# Nanobody mutants against a DUF2922 protein

The target, a DUF2922 domain-containing protein from Lacticaseibacillus nasuensis (possibly one domain of it): MQTLQLIFTDTNGGRRVLSLARAEAPDADVIRQAMQAIADTKLFKKDDNVIYATPVAANGVVTETHALYLA

The starting nanobody: QVQLVESGGGLVQAGASLRLSCAASGSVFDAPFYLVGWYRQAPGKQRELVAAIISGDGSINYADSVKGRFTISRDRAKNMVYLQMNSLKPEDTAVYYCNFEYMRRTSFSSSWGQGTQVTVSS

Backbone model:
Amino acid sequence: MQTLQLIFTDTNGGRRVLSLARAEAPDADVIRQAMQAIADTKLFKKDDNVIYATPVAANGVVTETHALYLA
Amino acid sequence: QVQLVESGGGLVQAGASLRLSCAASGSVFDAPFYLVGWYRQAPGKQRELVAAIISGDGSINYADSVKGRFTISRDRAKNMVYLQMNSLKPEDTAVYYCNFEYMRRTSFSSSWGQGTQVTVSS
């Protein structure tokens, strides 16, 4: 199972990550369009700081768990 | 493409409440990305986003003009989105639209409802 991490810069220059579970890996252009749609809203903010303001990157993340002991 | 059906608009007096509903034709909340929102457009004005939910963390945000009065919510099982509008003011008079933006592997899609009129008299 893959997690898609969408990375933005907020309007104060801070890094913000939106994680999407159960992500099938979309094409990069589709991801770019989604990130731009989020940024265009300008609605996701704290105290006038727009959190998802500028798209930066997207990562696919796979976590593996290796059982080392089972009772 | 997902089809959206809106309901709940009407004519009310200032201070009243209305609840708008948006029914989606398919399973939209299972997509890895969705951005669902309520927009409104008053005559002679540009359409503005008033409330939104984003997938992932489920963050909910509101335009300053409606904070504390409007509440967006969703029912995942019923593929429904709602906008509860309390303490309505004449300046809330507008056509209200439901919008879903979502991605599939090869496409990004945006679907709109037909709009429902909300009129608030003084």
């Amino acid at each position: 199972m893959q997690t898609l991490q969408l990375i933005f810069t907020d309007t104060n220059g801070g890094r913000r990550v939106l994680s999407l579970a159960r992500a099938e890996a979309p094409d990069a252009d589709v991801i770019r369009q989604a990130m731009q749609a989020i940024a265009d809203t300008k609605l996701f903010k704290k105290d006038d700081n727009v959190i998802y303001a500028t798209p930066v990157a997207a990562n696919g993340v796979v976590t593996e768990t290796h059982a080392l002991y089972l009772a | 493409q997902v089809q959206l059906v809106e309901s709940g608009g009407g004519l009310v007096q200032a201070g009243a409440s209305l609840r708008l509903s948006c029914a989606a034709s398919g399973s939209v909340f299972d997509a890895p990305f969705y951005l669902v929102g309520w927009y409104r457009q008053a005559p002679g004005k540009q359409r503005e986003l008033v409330a939104a939910i984003i997938s992932g963390d489920g963050s909910i945000n509101y335009a300053d003009s409606v904070k504390g009065r409007f509440t967006i919510s969703r029912d995942r099982a019923k593929n429904m989105v709602y906008l509860q509008m309390n303490s309505l003011k004449p300046e809330d008079t507008a056509v209200y639209y439901c919008n879903f933006e979502y991605m599939r592997r090869t496409s990004f899609s945006s679907s709109w409802g037909q709009g429902t009129q909300v009129t608030v008299s003084s």

The site is largely nonpolar. The binder's CDR1 reaches across target Leu20, Ala34 and Ile38, while CDR2 covers strand residue Leu18 and loop residues Leu43 and Phe44. CDR3 runs from target Pro26 and Asp27 along the helix bearing Val30, Gln33 and Ala37.

All structures and binding effects here are computed, not measured. Numbering is sequential along each chain and follows no antibody scheme. Each mutant is built on, and compared with, the reference: the best design so far.

1. What does N61I/T106L do? Binder Asn61 rests on target Leu43 and Phe44, and Thr106 grazes target Asp27 and Val30. The pair is predicted to be deleterious. Both new side chains keep the old partners, while binder Ile54 loses target Leu18. The extra hydrophobicity seems to buy nothing, though neither replacement can be singled out.

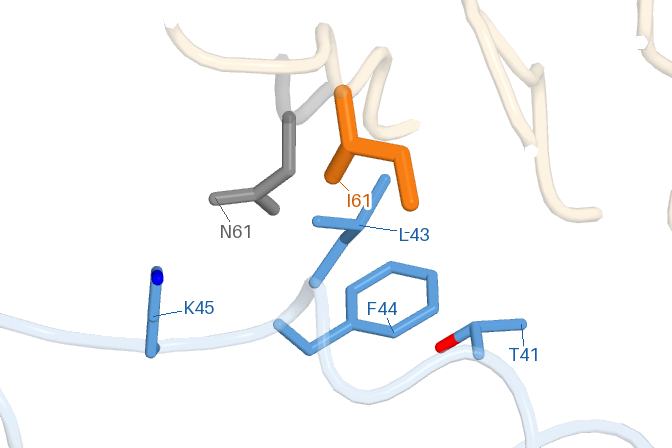
N61I beside target Leu43 and Phe44, with the old side chain in gray, the new one in orange and target residues in blue. These views use one predicted model apiece and draw its polar contacts as dashes; only those that persist from model to model count as bonds in the text.

2. How does N61F/F108I fare? Binder Asn61 meets target Leu43 and Phe44, and Phe108 lies against the target helix at Gln33, Ala34 and Ala37. The mutant scores below the reference. No reliable pose emerges, so any explanation is tentative: isoleucine may cover the helix less well than a flat ring, or phenylalanine may crowd position 61.

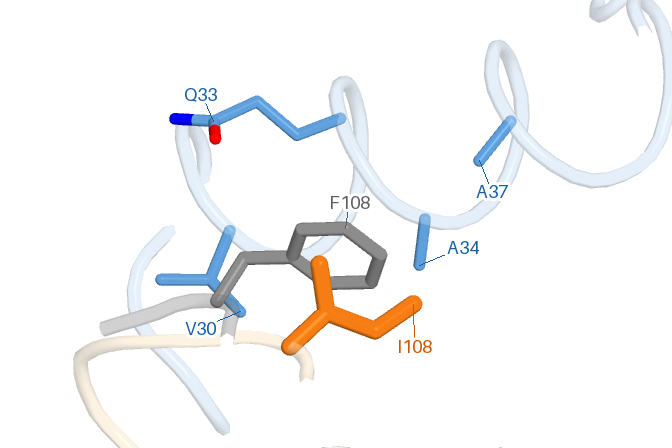
F108I with target Val30, Gln33, Ala34 and Ala37.

3. What follows from I54S/R105Q? Binder Ile54 sits among target Leu18, Ile38 and Phe44, while Arg105 makes a salt bridge and a backbone hydrogen bond with target Asp27. The change is predicted to diminish binding. Ser54 retains only Phe44. Gln105 gives up the salt bridge, but keeps the backbone bond and bonds to the backbone of target Ala25. The lost nonpolar packing at 54 is a plausible cause.

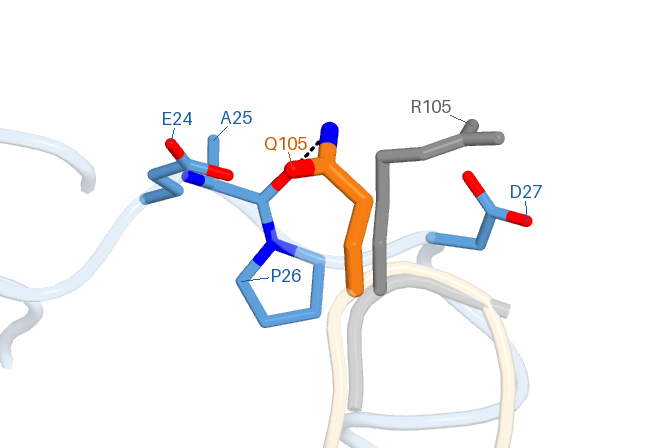
R105Q with target Ala25, Pro26 and Asp27.

4. What about F33Y/F108A? Binder Phe33 contacts target Leu20, Ala34 and Ile38, and Phe108 covers target Gln33, Ala34 and Ala37. These replacements are predicted to destabilize the complex, and its arrangement becomes uncertain. Tyrosine would bring a hydroxyl into nonpolar surroundings, and alanine would leave much of the helix face bare. Either could be responsible.

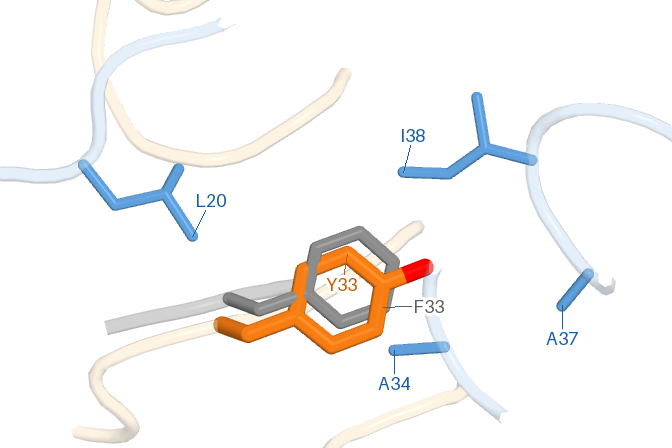
F33Y with target Leu20, Ala34, Ala37 and Ile38.

5. Where does D30Q/R105G lead? Binder Asp30 has no lasting contact with the target, whereas Arg105 pairs with target Asp27. The result is predicted to be neutral. Gln30 stays clear of the target, and Gly105 only brushes target Pro26, but binder Leu35 gains target Ala37 and Met103 gains target Ala34. The salt bridge thus looks dispensable, which points toward I54S as the costlier part of mutant 3.

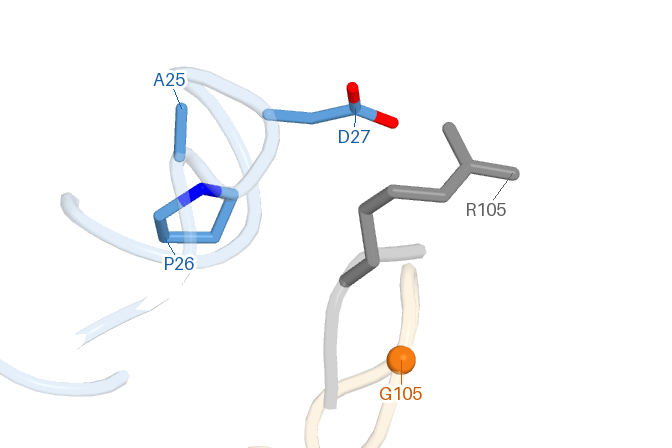
R105G with target Ala25, Pro26 and Asp27.

6. What is the effect of I54R/T106F? Binder Ile54 contacts target Leu18, Ile38 and Phe44, and Thr106 lightly touches target Asp27 and Val30. The mutant scores below the reference and has no dependable pose. Burying arginine's charge among those hydrophobic residues would probably be costly, although the bulk of Phe106 may contribute.

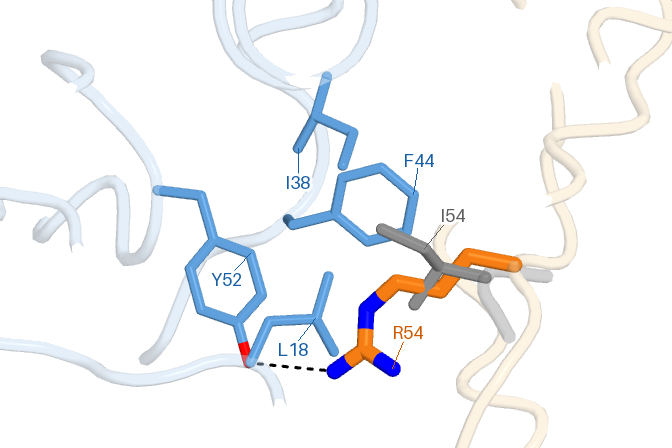
I54R with target Leu18, Ile38, Phe44 and Tyr52.

7. How does F33M/G56V compare? Binder Phe33 lies on target Leu20, Ala34 and Ile38, and Gly56 skims the target strand from Leu18 to Leu20. Predicted binding is essentially unchanged. Met33 trades Leu20 for target Leu6, and Val56 settles onto the strand. Binder Asp57 also reaches Leu18, and Asn61 bonds to the backbone of target Leu43. These additions bring no net gain, but position 33 apparently can do without a ring.

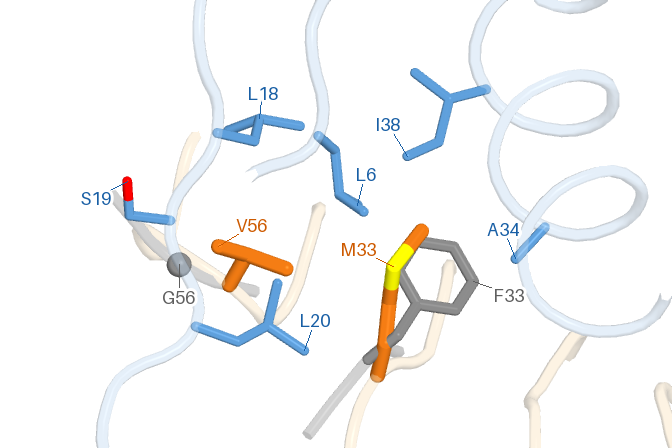
F33M/G56V with target Leu6, Leu18, Ser19, Leu20, Ala34 and Ile38.

8. What happens with I53Y/G56A? Binder Ile53 makes no consistent target contact, and Gly56 only skims target Leu18, Ser19 and Leu20. The pair is predicted to be beneficial and becomes the reference. Ala56 rests on Leu18 and Leu20, while Tyr53 just reaches target Phe44. Elsewhere, binder Leu35 gains target Ala37, Asp57 gains Leu18, Asn61 bonds to the backbone of target Leu43, and Ile54 loses target Ile38. A methyl group may fill a gap against the strand, but valine made similar contacts in a neutral mutant, so Tyr53 may matter too.

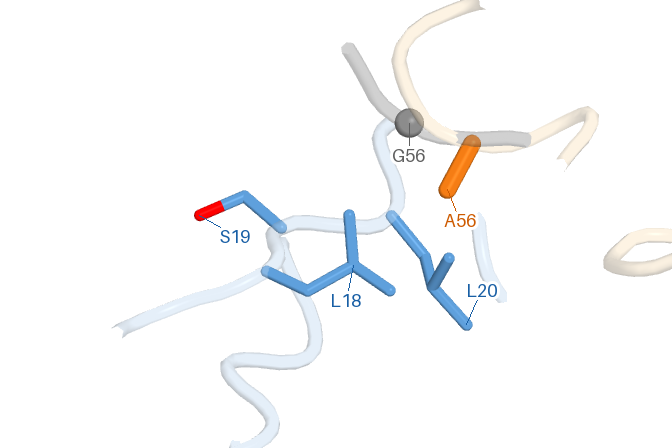
G56A with target Leu18, Ser19 and Leu20.

9. What does S59L/F108Q bring? Binder Ser59 sits against target Phe44, and Phe108 against target Gln33, Ala34 and Ala37. The mutant scores far below the reference, with no trustworthy pose. Leucine may be too large beside Phe44, and glutamine puts a flexible polar group where a ring covered the helix alanines.

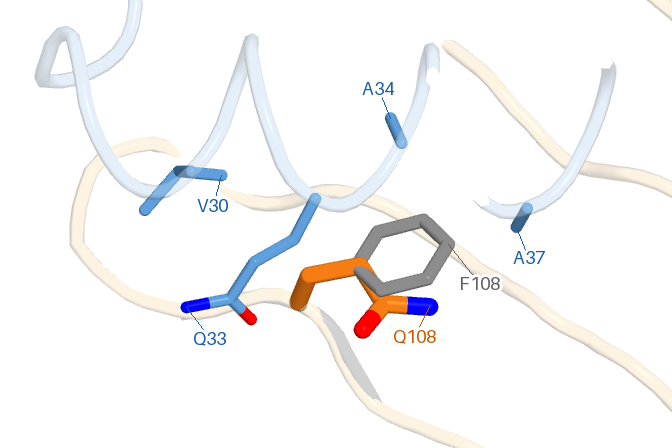
F108Q with target Val30, Gln33, Ala34 and Ala37.

10. How about I54L/S107F? In the current reference, binder Ile54 touches target Leu18, Phe44 and Tyr52, and Ser107 grazes target Val30. The mutant scores about level with the reference, which stays in place. Leu54 keeps those partners and adds target Ile38, while Phe107 remains peripheral. Binder Ser59 loses Phe44, and Asn61 loses its bonds to the backbone of target Leu43 and Lys45. Gains and losses may cancel, and leucine appears to suit this nonpolar patch.

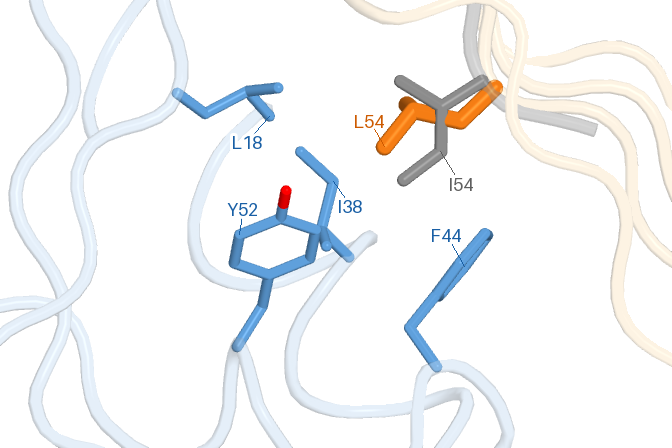
I54L with target Leu18, Ile38, Phe44 and Tyr52.

11. What comes of Y53P/E101R/T106D? All three binder positions make only glancing contact: Tyr53 with target Phe44, Glu101 with target Ala37, and Thr106 with target Asp27 and Val30. The combination is predicted to be strongly deleterious, and no convincing pose is found. Proline could distort CDR2, Asp106 could repel Asp27, and the charge reversal at 101 could disturb CDR3. These effects cannot be separated.

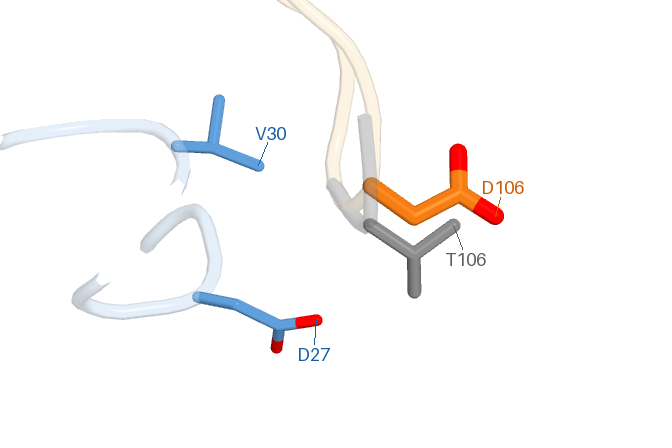
T106D with target Asp27 and Val30.

12. How does the complex respond to F33Q/E101A/R104F? Binder Phe33 contacts target Leu20, Ala34 and Ile38, Glu101 brushes target Ala37, and Arg104 brushes target Pro26 and Val30. Predicted binding diminishes sharply, and the binder's placement is uncertain. A polar amide at 33 probably suits this hydrophobic patch poorly, in keeping with the tyrosine mutant, but the CDR3 replacements may share the blame.

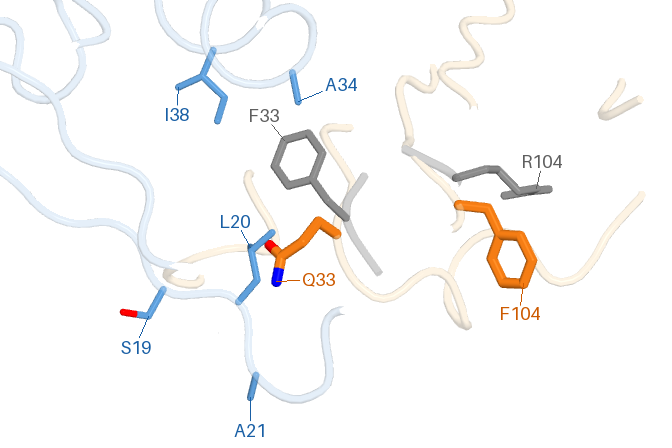
F33Q/R104F, laid onto the earlier design's pose, with target Leu20, Ala34 and Ile38.

13. What results from N61A/S107T/F108W? Binder Asn61 rests on target Leu43 and Phe44 and hydrogen-bonds to the backbone of Leu43 and Lys45. Ser107 grazes target Val30, and Phe108 covers target Gln33, Ala34 and Ala37. The trio is predicted to stabilize the complex and is carried forward. Ala61 keeps the packing without the hydrogen bonds, Thr107 stays marginal, and Trp108 meets the same helix residues. Binder Leu35 loses Phe44, and Met103 loses target Ile31. The broader ring may cover the helix better, which fits the poor showing of non-aromatic residues at 108, though no mutant tests it alone.

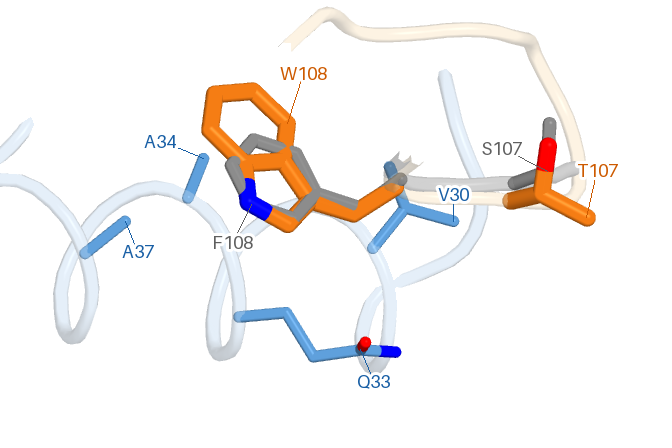
F108W/S107T with target Val30, Gln33, Ala34 and Ala37.

14. What does F33L/I60M change? Binder Phe33 touches target Leu20, Ala34 and Ile38, while Ile60 has slight contact with target Phe44. The pair is predicted to boost binding and becomes the reference. Leu33 holds only Leu20, Met60 remains at the fringe of Phe44, and binder Met103 now reaches Leu20 too. A smaller hydrophobic residue may make room for Met103, but the contacts do not clearly explain the gain.

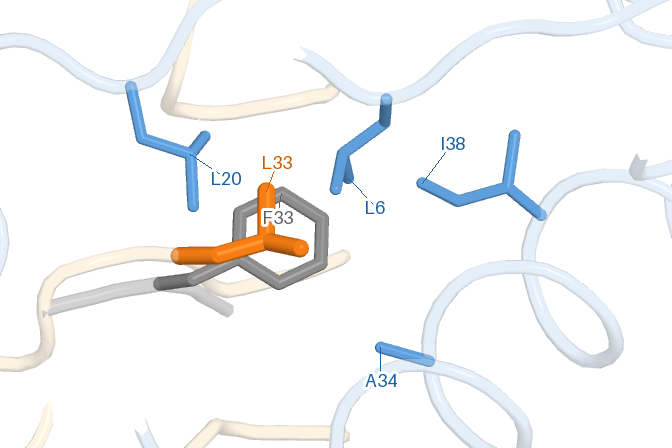
F33L with target Leu6, Leu20, Ala34 and Ile38.

15. How does L35R/S59Q perform? Binder Leu35 lies against target Ala37, Ile38 and Thr41, and Ser59 against target Phe44. The mutant is predicted to destabilize the complex severely. Arg35 hydrogen-bonds to Thr41 but leaves Ala37 and Ile38, while Gln59 stays on Phe44. Binder Leu33 regains Ile38, and Ile54 loses target Leu18. The new bond probably cannot repay the lost nonpolar packing, and the longer residue at 59 may displace CDR2.

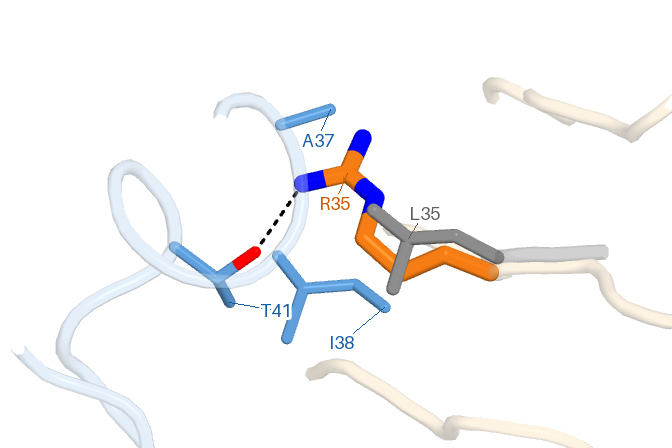
L35R with target Ala37, Ile38 and Thr41.

16. What is the outcome of Y53P/S59N? Binder Tyr53 grazes target Phe44, and Ser59 sits against it. This mutant scores far below the reference. Pro53 has no stable contact, and Asn59 only brushes target Phe44, Ile51 and Tyr52. Binder Ala52 loses Phe44, Leu35 loses target Ala37, and Met103 loses target Leu20. Such scattered losses suggest a shifted interface, perhaps because proline bends CDR2 or asparagine crowds it.

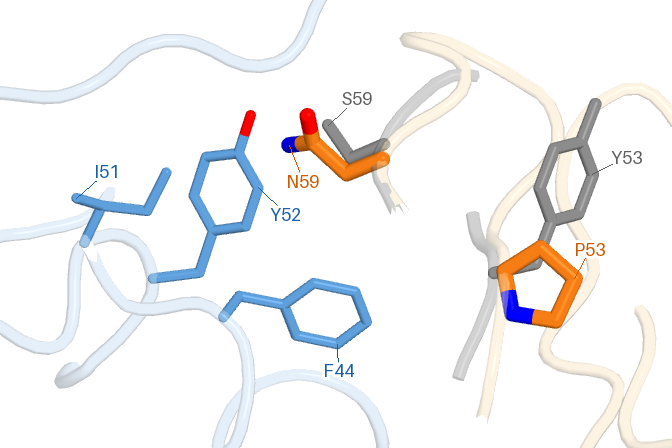
Y53P/S59N with target Phe44, Ile51 and Tyr52.

The best design overall is mutant 14, which carries F33L/I53Y/G56A/I60M/N61A/S107T/F108W. It scores far above the starting nanobody, and its interface is predicted with confidence.

Its sequence: QVQLVESGGGLVQAGASLRLSCAASGSVFDAPLYLVGWYRQAPGKQRELVAAYISADGSMAYADSVKGRFTISRDRAKNMVYLQMNSLKPEDTAVYYCNFEYMRRTTWSSSWGQGTQVTVSS

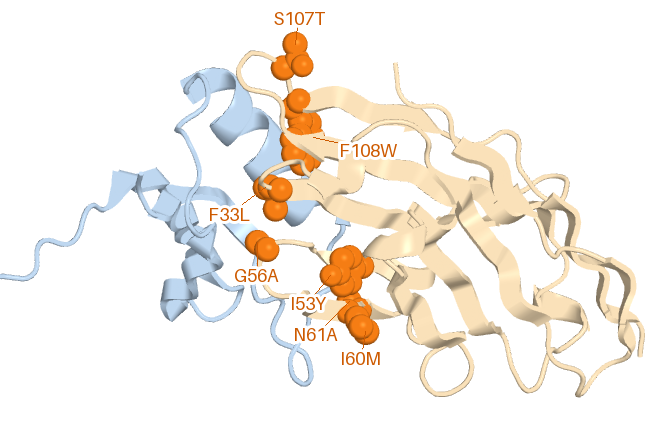
The whole final complex, with the target in pale blue, the binder in pale orange and the side chains that differ from the start as orange spheres.

What does this target want from a binder? The predictions favor mostly nonpolar side chains of well-matched size, although every replacement was tested alongside others.

Against the target helix, they favor a broad aromatic residue at binder position 108, over Gln33, Ala34 and Ala37, and leucine at 35, against Ala37, Ile38 and Thr41. Binder Leu33 and Met103 share target Leu20, with Met103 extending to Pro26 and Val30.

Around target Leu18 and Phe44, they favor isoleucine or leucine at binder position 54 and small residues at 56, 59 and 61. Binder Ala52 also meets Phe44, and framework Leu49 covers target Thr41 and Leu43. Polar contacts look secondary: binder Asp57 bonds to target Tyr52, and Arg105 keeps its backbone bond to target Asp27, but the salt bridge is absent from the final model.

The predictions argue against polar or charged groups at binder positions 33, 35 and 54, a non-aromatic residue at 108, proline at 53, and larger side chains at 59. Every mutant that replaces binder Thr106 also scores below its reference, so that position is better left alone.